# Mutating a minibinder against an Aquirufa SRPBCC protein

The target is a ligand-binding SRPBCC domain-containing protein from Aquirufa.

Target sequence: MPSFRVKTKIKAPILHIWSLFDQNLLARLSPPFPPIKINRFDGCRRGDLVQLEIKLGFTRLIWDSEITDDFESENKIYFIDEGRRIPLGITFWKHQHILEKIDSRETWIIDHINYSTRSKFLDILLYPLLWGMIIYRKPLYQSILSLP

Starting binder sequence: DDLEREFDRVYRDFERKMDRALDSDDDLDDDDRRLMRRLYRFVLEFMRYWRDFFRRQLRRDDDDDDRRR

Folding the sequences together gives this model.
């Protein structure tokens, strides 16, 4: 099962960052291409549903996921979204969104993805595309969430 | 830096695995192999796009930091 982890350091307290994890942030994390429309966003709590529409011009892809777990403590906050209907031949999708406190002023954001597809070829082919979509978030996290 | 090293790692690993998949599967017919090579080139171009985007973003962030200091 292919997997990758992307870790981003943010100059802000963990609870400040957590208060901003909402639909507005999700919209601002969207790349210029492909355009992504948020059709549904219930929140980041267990049982919440999310639907994204990915517009490729010649077609539209629907990405359905459910938040399957969430956890909150002084030093660590996370929620997990899992694919319910995912395009491109993806058969399994798990995205762990993790905030880890470094100290009172800094926090790690960790995006940990596990996925699988119908074939080894698709596993290899999609890896850099999916990784790139997550890496794209790094400078946006820093510009949106950091405090002066 | 660390991001450039990560791009290099992902790029090399992708090329190695894809070259192996295309070379070692003798059961692929010519049409399927041709399609797979086309998809391979498309993803390489998309990775180049992402890498160029990040380089522009890092340059912009450096300029902003310099002005603030």
């Amino acid at each position: 099962m292919p997997s990758f982890r992307v870790k981003t350091k943010i100059k802000a307290p963990i609870l400040h960052i957590w208060s901003l994890f909402d639909q507005n942030l999700l919209a601002r994390l969207s790349p210029p291409f492909p355009p992504i429309k948020i059709n549904r966003f219930d929140g980041c709590r267990r049982g919440d549903l999310v639907q994204l529409e990915i517009k490729l011009g010649f077609t539209r892809l629907i990405w359905d996921s459910e938040i399957t777990d969430d956890f909150e403590s002084e030093n660590k906050i996370y929620f997990i979204d899992e694919g319910r209907r995912i395009p491109l031949g993806i058969t399994f999708w798990k995205h762990q969104h993790i905030l880890e406190k470094i100290d009172s002023r800094e926090t790690w954001i960790i995006d940990h993805i596990n996925y699988s597809t119908r074939s080894k070829f698709l596993d290899i082919l999609l890896y850099p595309l999916l990784w790139g979509m997550i890496i794209y978030r790094k400078p946006l996290y820093q510009s949106i969430l950091s405090l002066p | 830096d660390d991001l450039e090293r990560e791009f290099d790692r992902v790029y090399r690993d992708f090329e190695r695995k894809m070259d192996r998949a295309l070379d070692s599967d003798d059961d692929l017919d010519d049409d399927d192999r041709r399609l797979m090579r086309r998809l391979y080139r498309f993803v390489l171009e998309f990775m180049r796009y992402w890498r160029d985007f990040f380089r522009r973003q890092l340059r912009r962030d450096d300029d902003d930091d310099d002005r603030r200091r």

Every structure and effect here comes from comparing computed predictions, not from measurement.

## Trial 1

Changing binder lysine 17 to arginine, valine 43 to leucine and phenylalanine 46 to glutamine is predicted to be strongly unfavorable. In the starting design, which remains the incumbent, Lys17 touches target Ile124, Val43 meets target Leu125, Pro128 and Leu129, and Phe46 meets target Phe33 and Leu129. Polar glutamine may suit this greasy surface poorly, but the variant cannot be placed reliably.

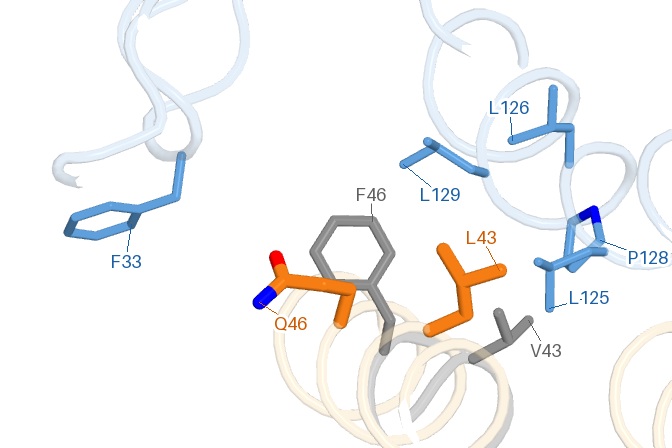
Valine 43 to leucine and phenylalanine 46 to glutamine near target Phe33, Leu125, Pro128 and Leu129, with old side chains gray, new ones orange and the target blue. Each close-up shows one of several predicted models, with close polar atoms joined by dashes; only those that persist from model to model count as bonds in the text.

## Trial 2

Mutating glutamate 6 to serine pushes predicted binding sharply downward. Both side chains touch target Trp131 from the binder's first helix, so the contacts leave the loss unexplained. Serine may cover less of the ring or support the helix less well.

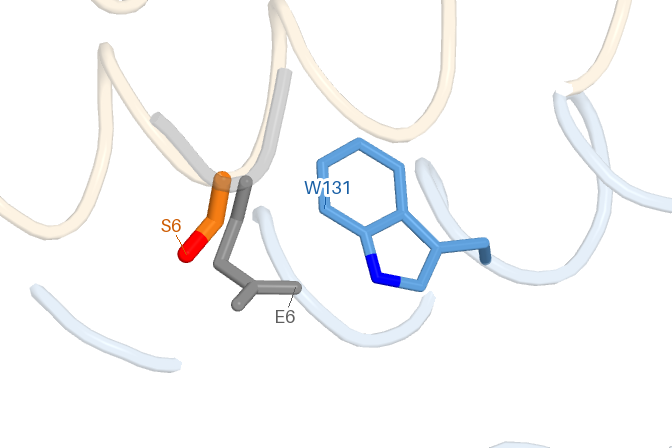
Glutamate 6 to serine beside target Trp131.

## Trial 3

With phenylalanine 14 to tyrosine, methionine 18 to phenylalanine and phenylalanine 54 to tyrosine, the predicted direction is steeply down. Tyr14 retains target Ile124, Leu125 and Pro128, while position 18 keeps target Leu125 but loses Phe121 and Ile124. Position 54 trades target Tyr136 for Pro139. A rigid ring may fit where flexible Met18 sat only by shifting the packing.

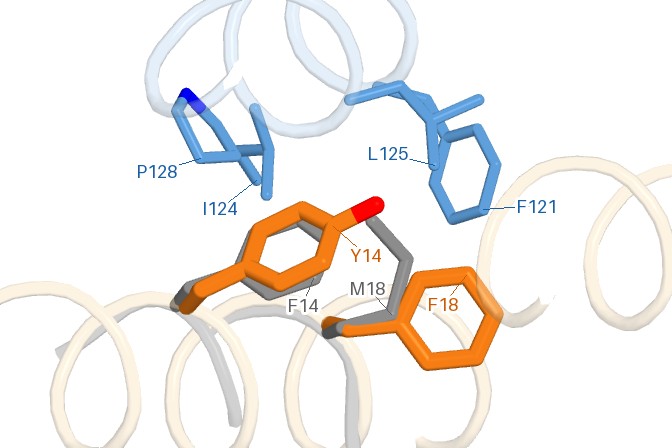
Phenylalanine 14 to tyrosine and methionine 18 to phenylalanine near target Phe121, Ile124, Leu125 and Pro128.

## Trial 4

Lysine 17 to histidine, valine 43 to leucine and phenylalanine 53 to leucine are together very unfavorable in the model. Phe53 originally rests on target Tyr136; the variant has no dependable placement. As in trial 1, Lys17 is replaced and position 43 enlarged, so both are suspects.

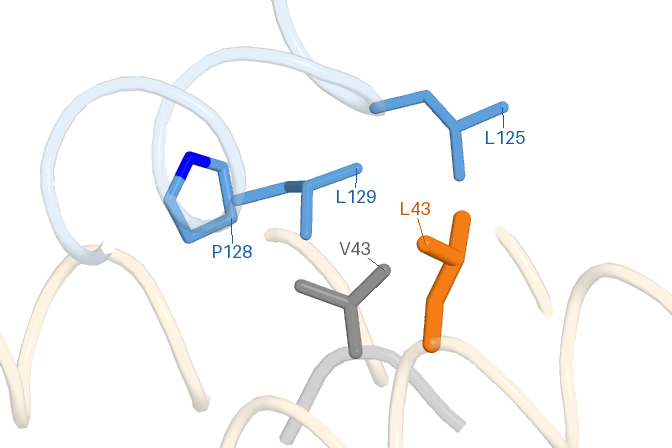
Valine 43 to leucine near target Leu125, Pro128 and Leu129.

## Trial 5

Phenylalanine 14 to valine, leucine 39 to valine, phenylalanine 46 to isoleucine and methionine 47 to leucine push expected binding downward. Position 14 loses target Ile124 and Leu125, and position 46 loses target Phe33. Val39 keeps target Leu125, and Leu47 adds target Trp131. Hydrophobicity is preserved, so the reach of the rings probably matters.

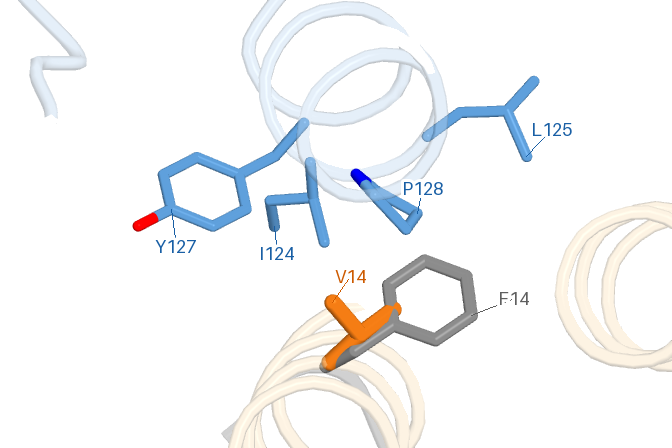
Phenylalanine 14 to valine near target Ile124, Leu125, Tyr127 and Pro128.

## Trial 6

For glutamate 6 to phenylalanine, methionine 18 to asparagine, phenylalanine 53 to isoleucine and phenylalanine 54 to arginine, predicted binding falls a long way. No trustworthy complex emerges. One plausible cost is putting short, polar asparagine where Met18 covered target Phe121, Ile124 and Leu125.

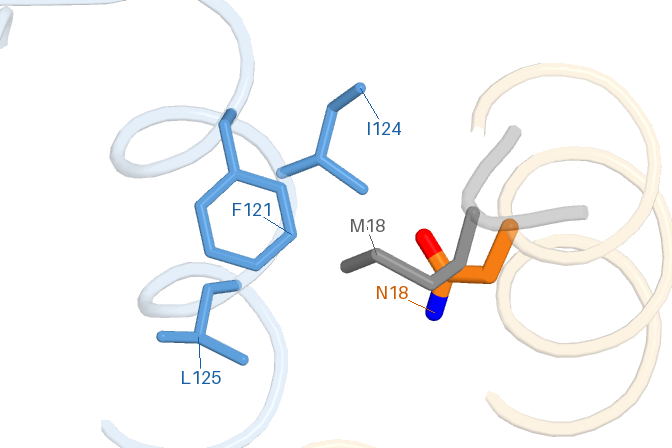
Methionine 18 to asparagine near target Phe121, Ile124 and Leu125, with the variant laid onto the earlier design's pose.

## Trial 7

Methionine 47 to valine is predicted to be unfavorable. Either residue touches target Pro128 from the second helix, and binder Trp50 even gains target Leu129. The contacts do not explain the decline, though short, branched valine is generally less suited to helices.

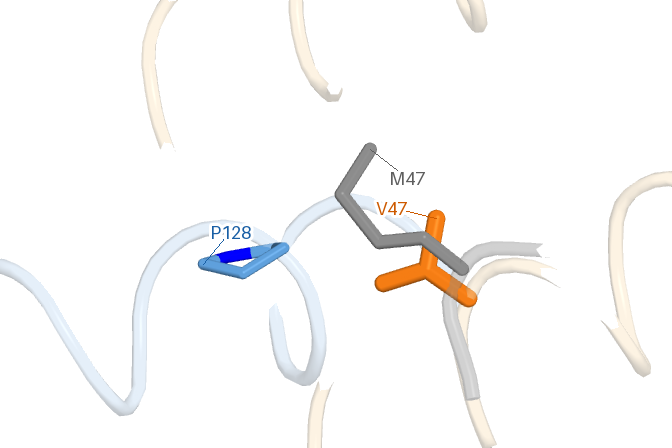
Methionine 47 to valine beside target Pro128.

## Trial 8

Arginine 51 to lysine, phenylalanine 53 to methionine and phenylalanine 54 to threonine leave predicted binding about where it was, so the incumbent stays. Position 51 makes no lasting contact. Met53 adds target Pro32 to Tyr136, and Thr54 exchanges target Ile135 and Tyr136 for Pro139, which binder Gln57 and Leu58 now also reach. The gains may offset the lost rings.

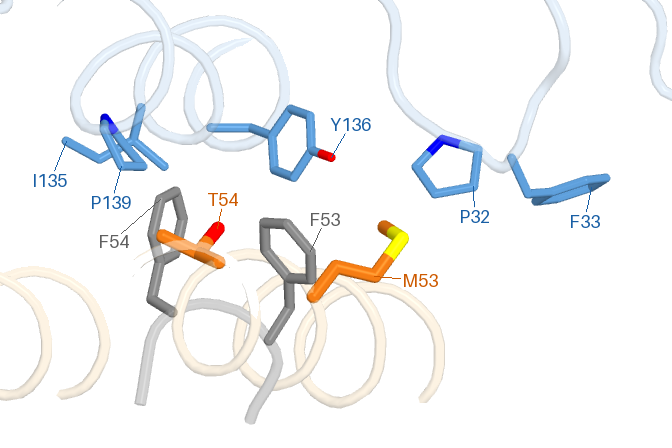
Phenylalanine 53 to methionine and phenylalanine 54 to threonine near target Pro32, Ile135, Tyr136 and Pro139.

## Trial 9

For phenylalanine 14 to tyrosine alone, the computed direction is downward. The ring still meets target Ile124, Leu125 and Pro128, suggesting that the added hydroxyl is costly among nonpolar neighbors. The drop is smaller than in trial 3, so the other mutations there probably contributed.

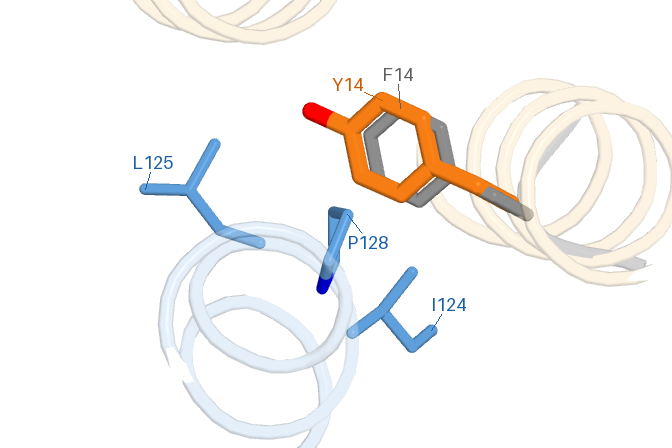
Phenylalanine 14 to tyrosine near target Ile124, Leu125 and Pro128.

## Trial 10

Arginine 9 to isoleucine has essentially no predicted effect and is not kept. Arg9 only grazes target Tyr127, and isoleucine finds no stable partner. Despite some contact shifts elsewhere, this position seems peripheral.

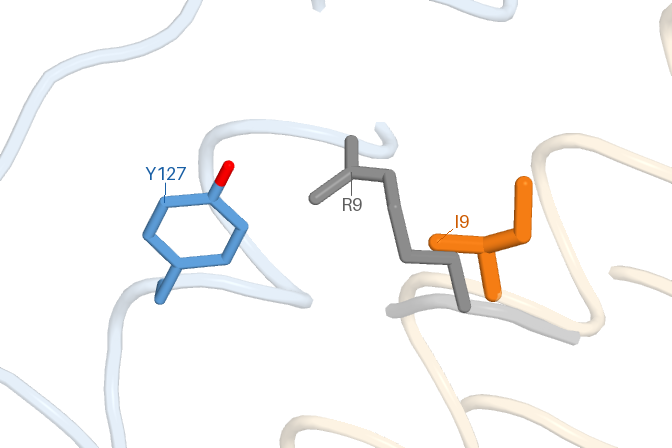
Arginine 9 to isoleucine near target Tyr127.

## Trial 11

Alanine 21 to tyrosine pushes predicted binding upward, giving a new incumbent. Alanine makes no consistent contact, whereas tyrosine reaches target Lys120, Phe121 and Ile124; binder Leu39 also gains Phe121. The ring likely covers unused surface at the patch's edge, where its hydroxyl could stay in water.

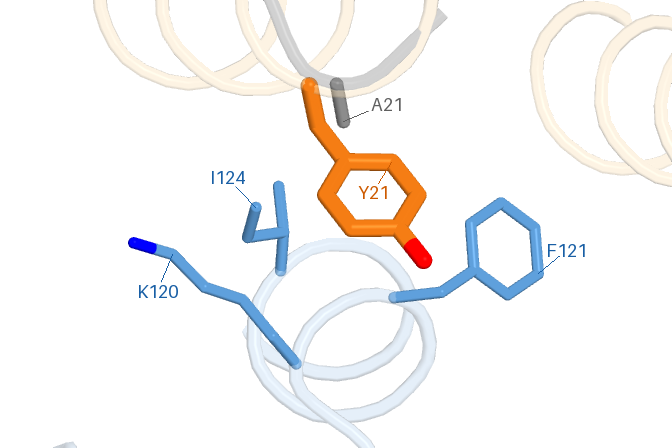
Alanine 21 to tyrosine near target Lys120, Phe121 and Ile124.

## Trial 12

With tyrosine 40 to glutamine, phenylalanine 53 to leucine and phenylalanine 54 to threonine, predicted binding rises, and all three carry forward. Position 40 only brushes target Leu125 either way. Position 53, touching just target Pro32 in the incumbent, adds Tyr136, and Thr54 again moves to target Pro139. Binder Tyr49 and Trp50 gain hydrogen bonds to the backbone of target Phe33 and Leu129, respectively. Smaller side chains may let the second helix settle better.

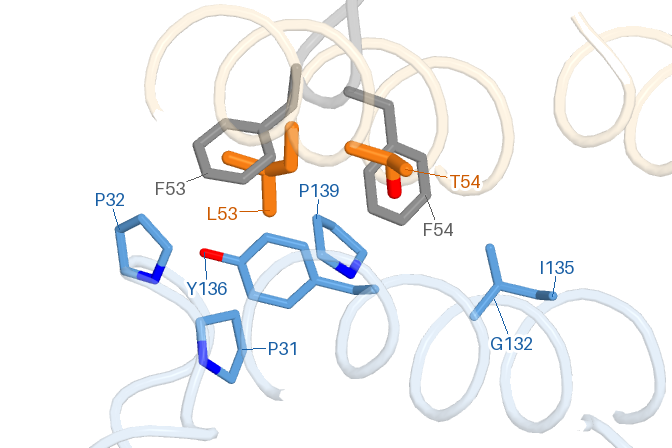
Phenylalanine 53 to leucine and phenylalanine 54 to threonine near target Pro32, Ile135, Tyr136 and Pro139.

## Trial 13

Glutamate 4 to leucine, glutamate 6 to serine and valine 10 to glutamine are unfavorable in the prediction. Position 4 stays off the target, and Ser6 keeps target Trp131. Position 10 also keeps Trp131 but loses target Tyr127 and Pro128. Glutamine may fit poorly there, although Ser6, costly alone in trial 2, could account for the decline.

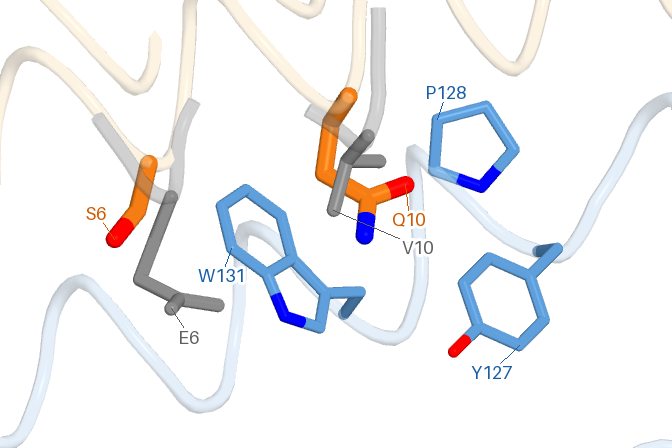
Valine 10 to glutamine and glutamate 6 to serine near target Tyr127, Pro128 and Trp131.

## Trial 14

Leucine 53 to tryptophan sends modelled binding downward. It still touches target Pro32 and Tyr136, but both backbone hydrogen bonds gained in trial 12 disappear, along with binder Tyr49's packing against target Phe33. The bulky ring probably displaces its neighbors.

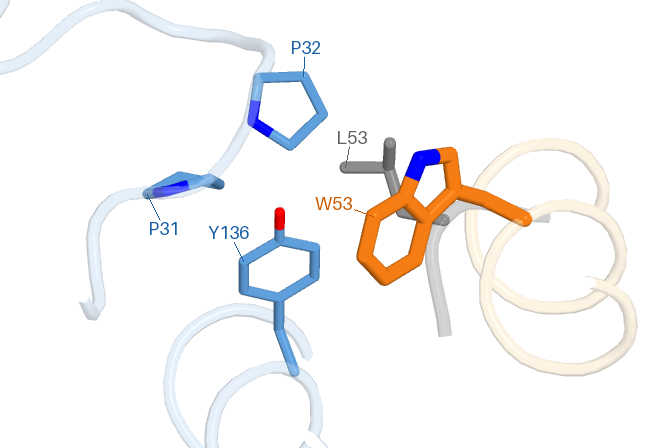
Leucine 53 to tryptophan near target Pro31, Pro32 and Tyr136.

## Trial 15

For phenylalanine 7 to methionine, phenylalanine 46 to lysine, aspartate 64 to serine and arginine 68 to glutamine, the predicted direction is sharply down. Met7 retains target Trp131 and Ile135, and positions 64 and 68 have no regular partners here. Position 46 keeps target Phe33 but loses Leu129, and binder Tyr49 loses its hydrogen bond. A charge in this nonpolar site is the likeliest cost.

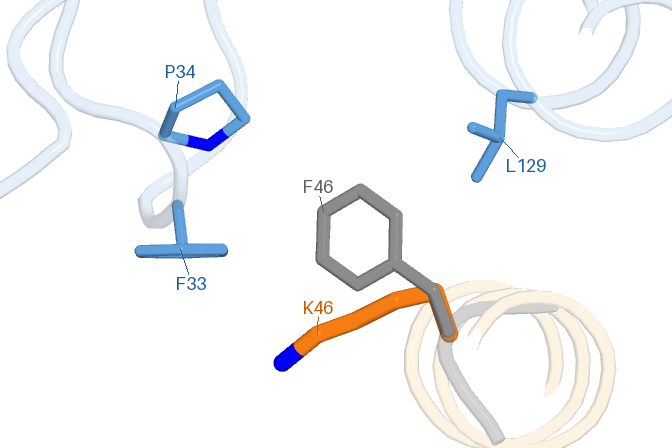
Phenylalanine 46 to lysine near target Phe33, Pro34 and Leu129.

## Trial 16

Leucine 3 to isoleucine, tryptophan 50 to methionine, glutamine 57 to alanine and aspartate 61 to arginine are predicted to be favorable, and become the incumbent. Position 3 keeps target Lys138 but drops Ile135, and position 57 keeps target Pro139 but drops Leu140. Met50 holds target Gly132, Met133 and Tyr136, giving up Pro31 and the bond to Leu129, while binder Phe46 shifts from target Phe33 to Pro34 and Met133.

Asp61 had hydrogen-bonded to target Ser143. The longer Arg61 lies against target Pro139 and bonds to Gln142, and binder Asp64 takes over Ser143. This wider polar network may help, but no mutation is isolated.

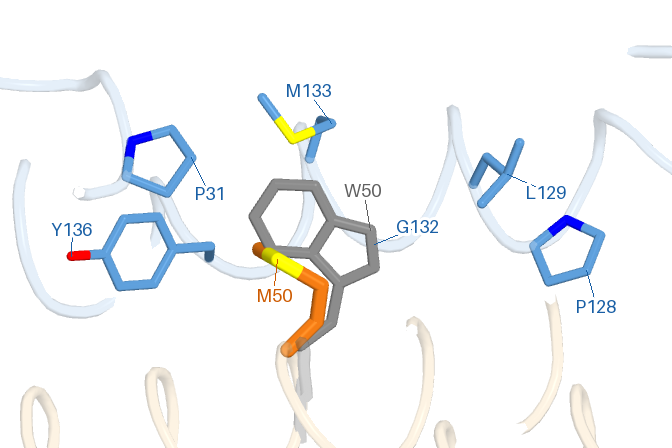
Tryptophan 50 to methionine near target Pro31, Leu129, Gly132, Met133 and Tyr136.

## Trial 17

Phenylalanine 14 to leucine, methionine 36 to valine, phenylalanine 46 to methionine and arginine 61 to lysine push predicted binding downward. Val36 keeps target Phe121, but position 14 loses target Ile124 and Leu125, and position 46 loses target Pro34 and Met133. Lys61 touches target Gln142 and Ser143 without arginine's hydrogen bond or Pro139 contact. As in trial 5, removing the rings plausibly leaves surface uncovered.

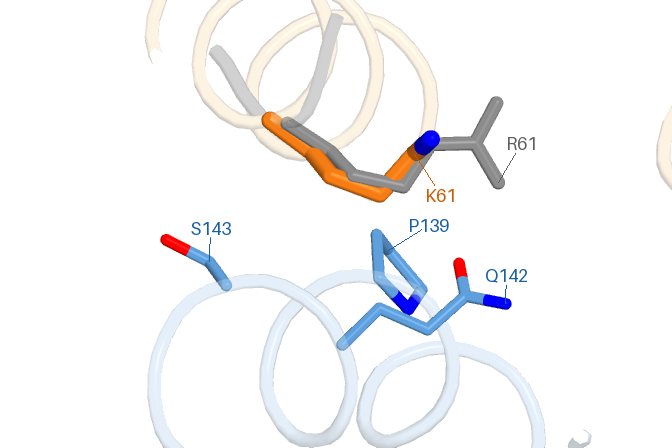
Arginine 61 to lysine near target Pro139, Gln142 and Ser143.

## The final design and what the target wants

The best design is the incumbent from trial 16, which includes the mutations of trials 11 and 12. It is predicted to bind far better than the start, with a confidently modelled interface.

Final sequence: DDIEREFDRVYRDFERKMDRYLDSDDDLDDDDRRLMRRLQRFVLEFMRYMRDLTRRALRRRDDDDDRRR

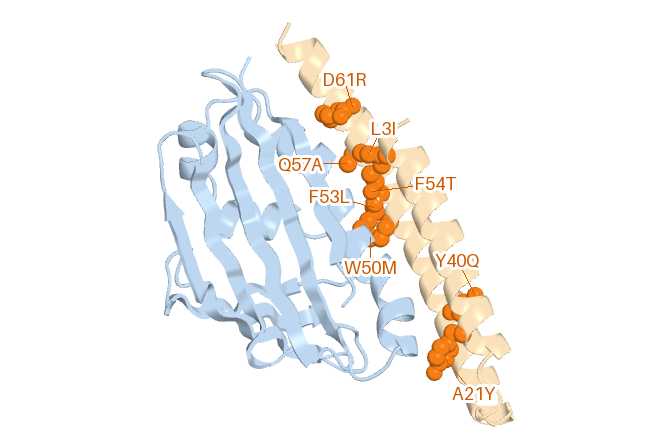
The final complex, with the target pale blue, the binder pale orange and side chains that differ from the start as orange spheres.

The predictions favor two helices covering the target's largely hydrophobic stretch from Phe121 to Pro139 and its loop at Pro32 to Pro34. On the binder, they favor phenylalanine at 14 and 46, methionine at 18 and 47, valine at 10 and 43, and Phe7 and Glu6 against target Trp131. Tyrosine at 21 is the one gain traced to a single mutation.

Further along, they favor moderate or small side chains (Met50, Leu53, Thr54 and Ala57), with hydrogen bonds at the margins: binder Tyr49 to the backbone of target Phe33, and binder Arg61, Asp64 and Arg68 to target Gln142 or Ser143. Support for these comes from combined mutations and the final model.

Single mutations argue against serine at 6, tyrosine at 14, valine at 47 and tryptophan at 53. Less directly, the predictions discourage shrinking the rings at 14 and 46 or placing polar side chains at 10, 18 or 46.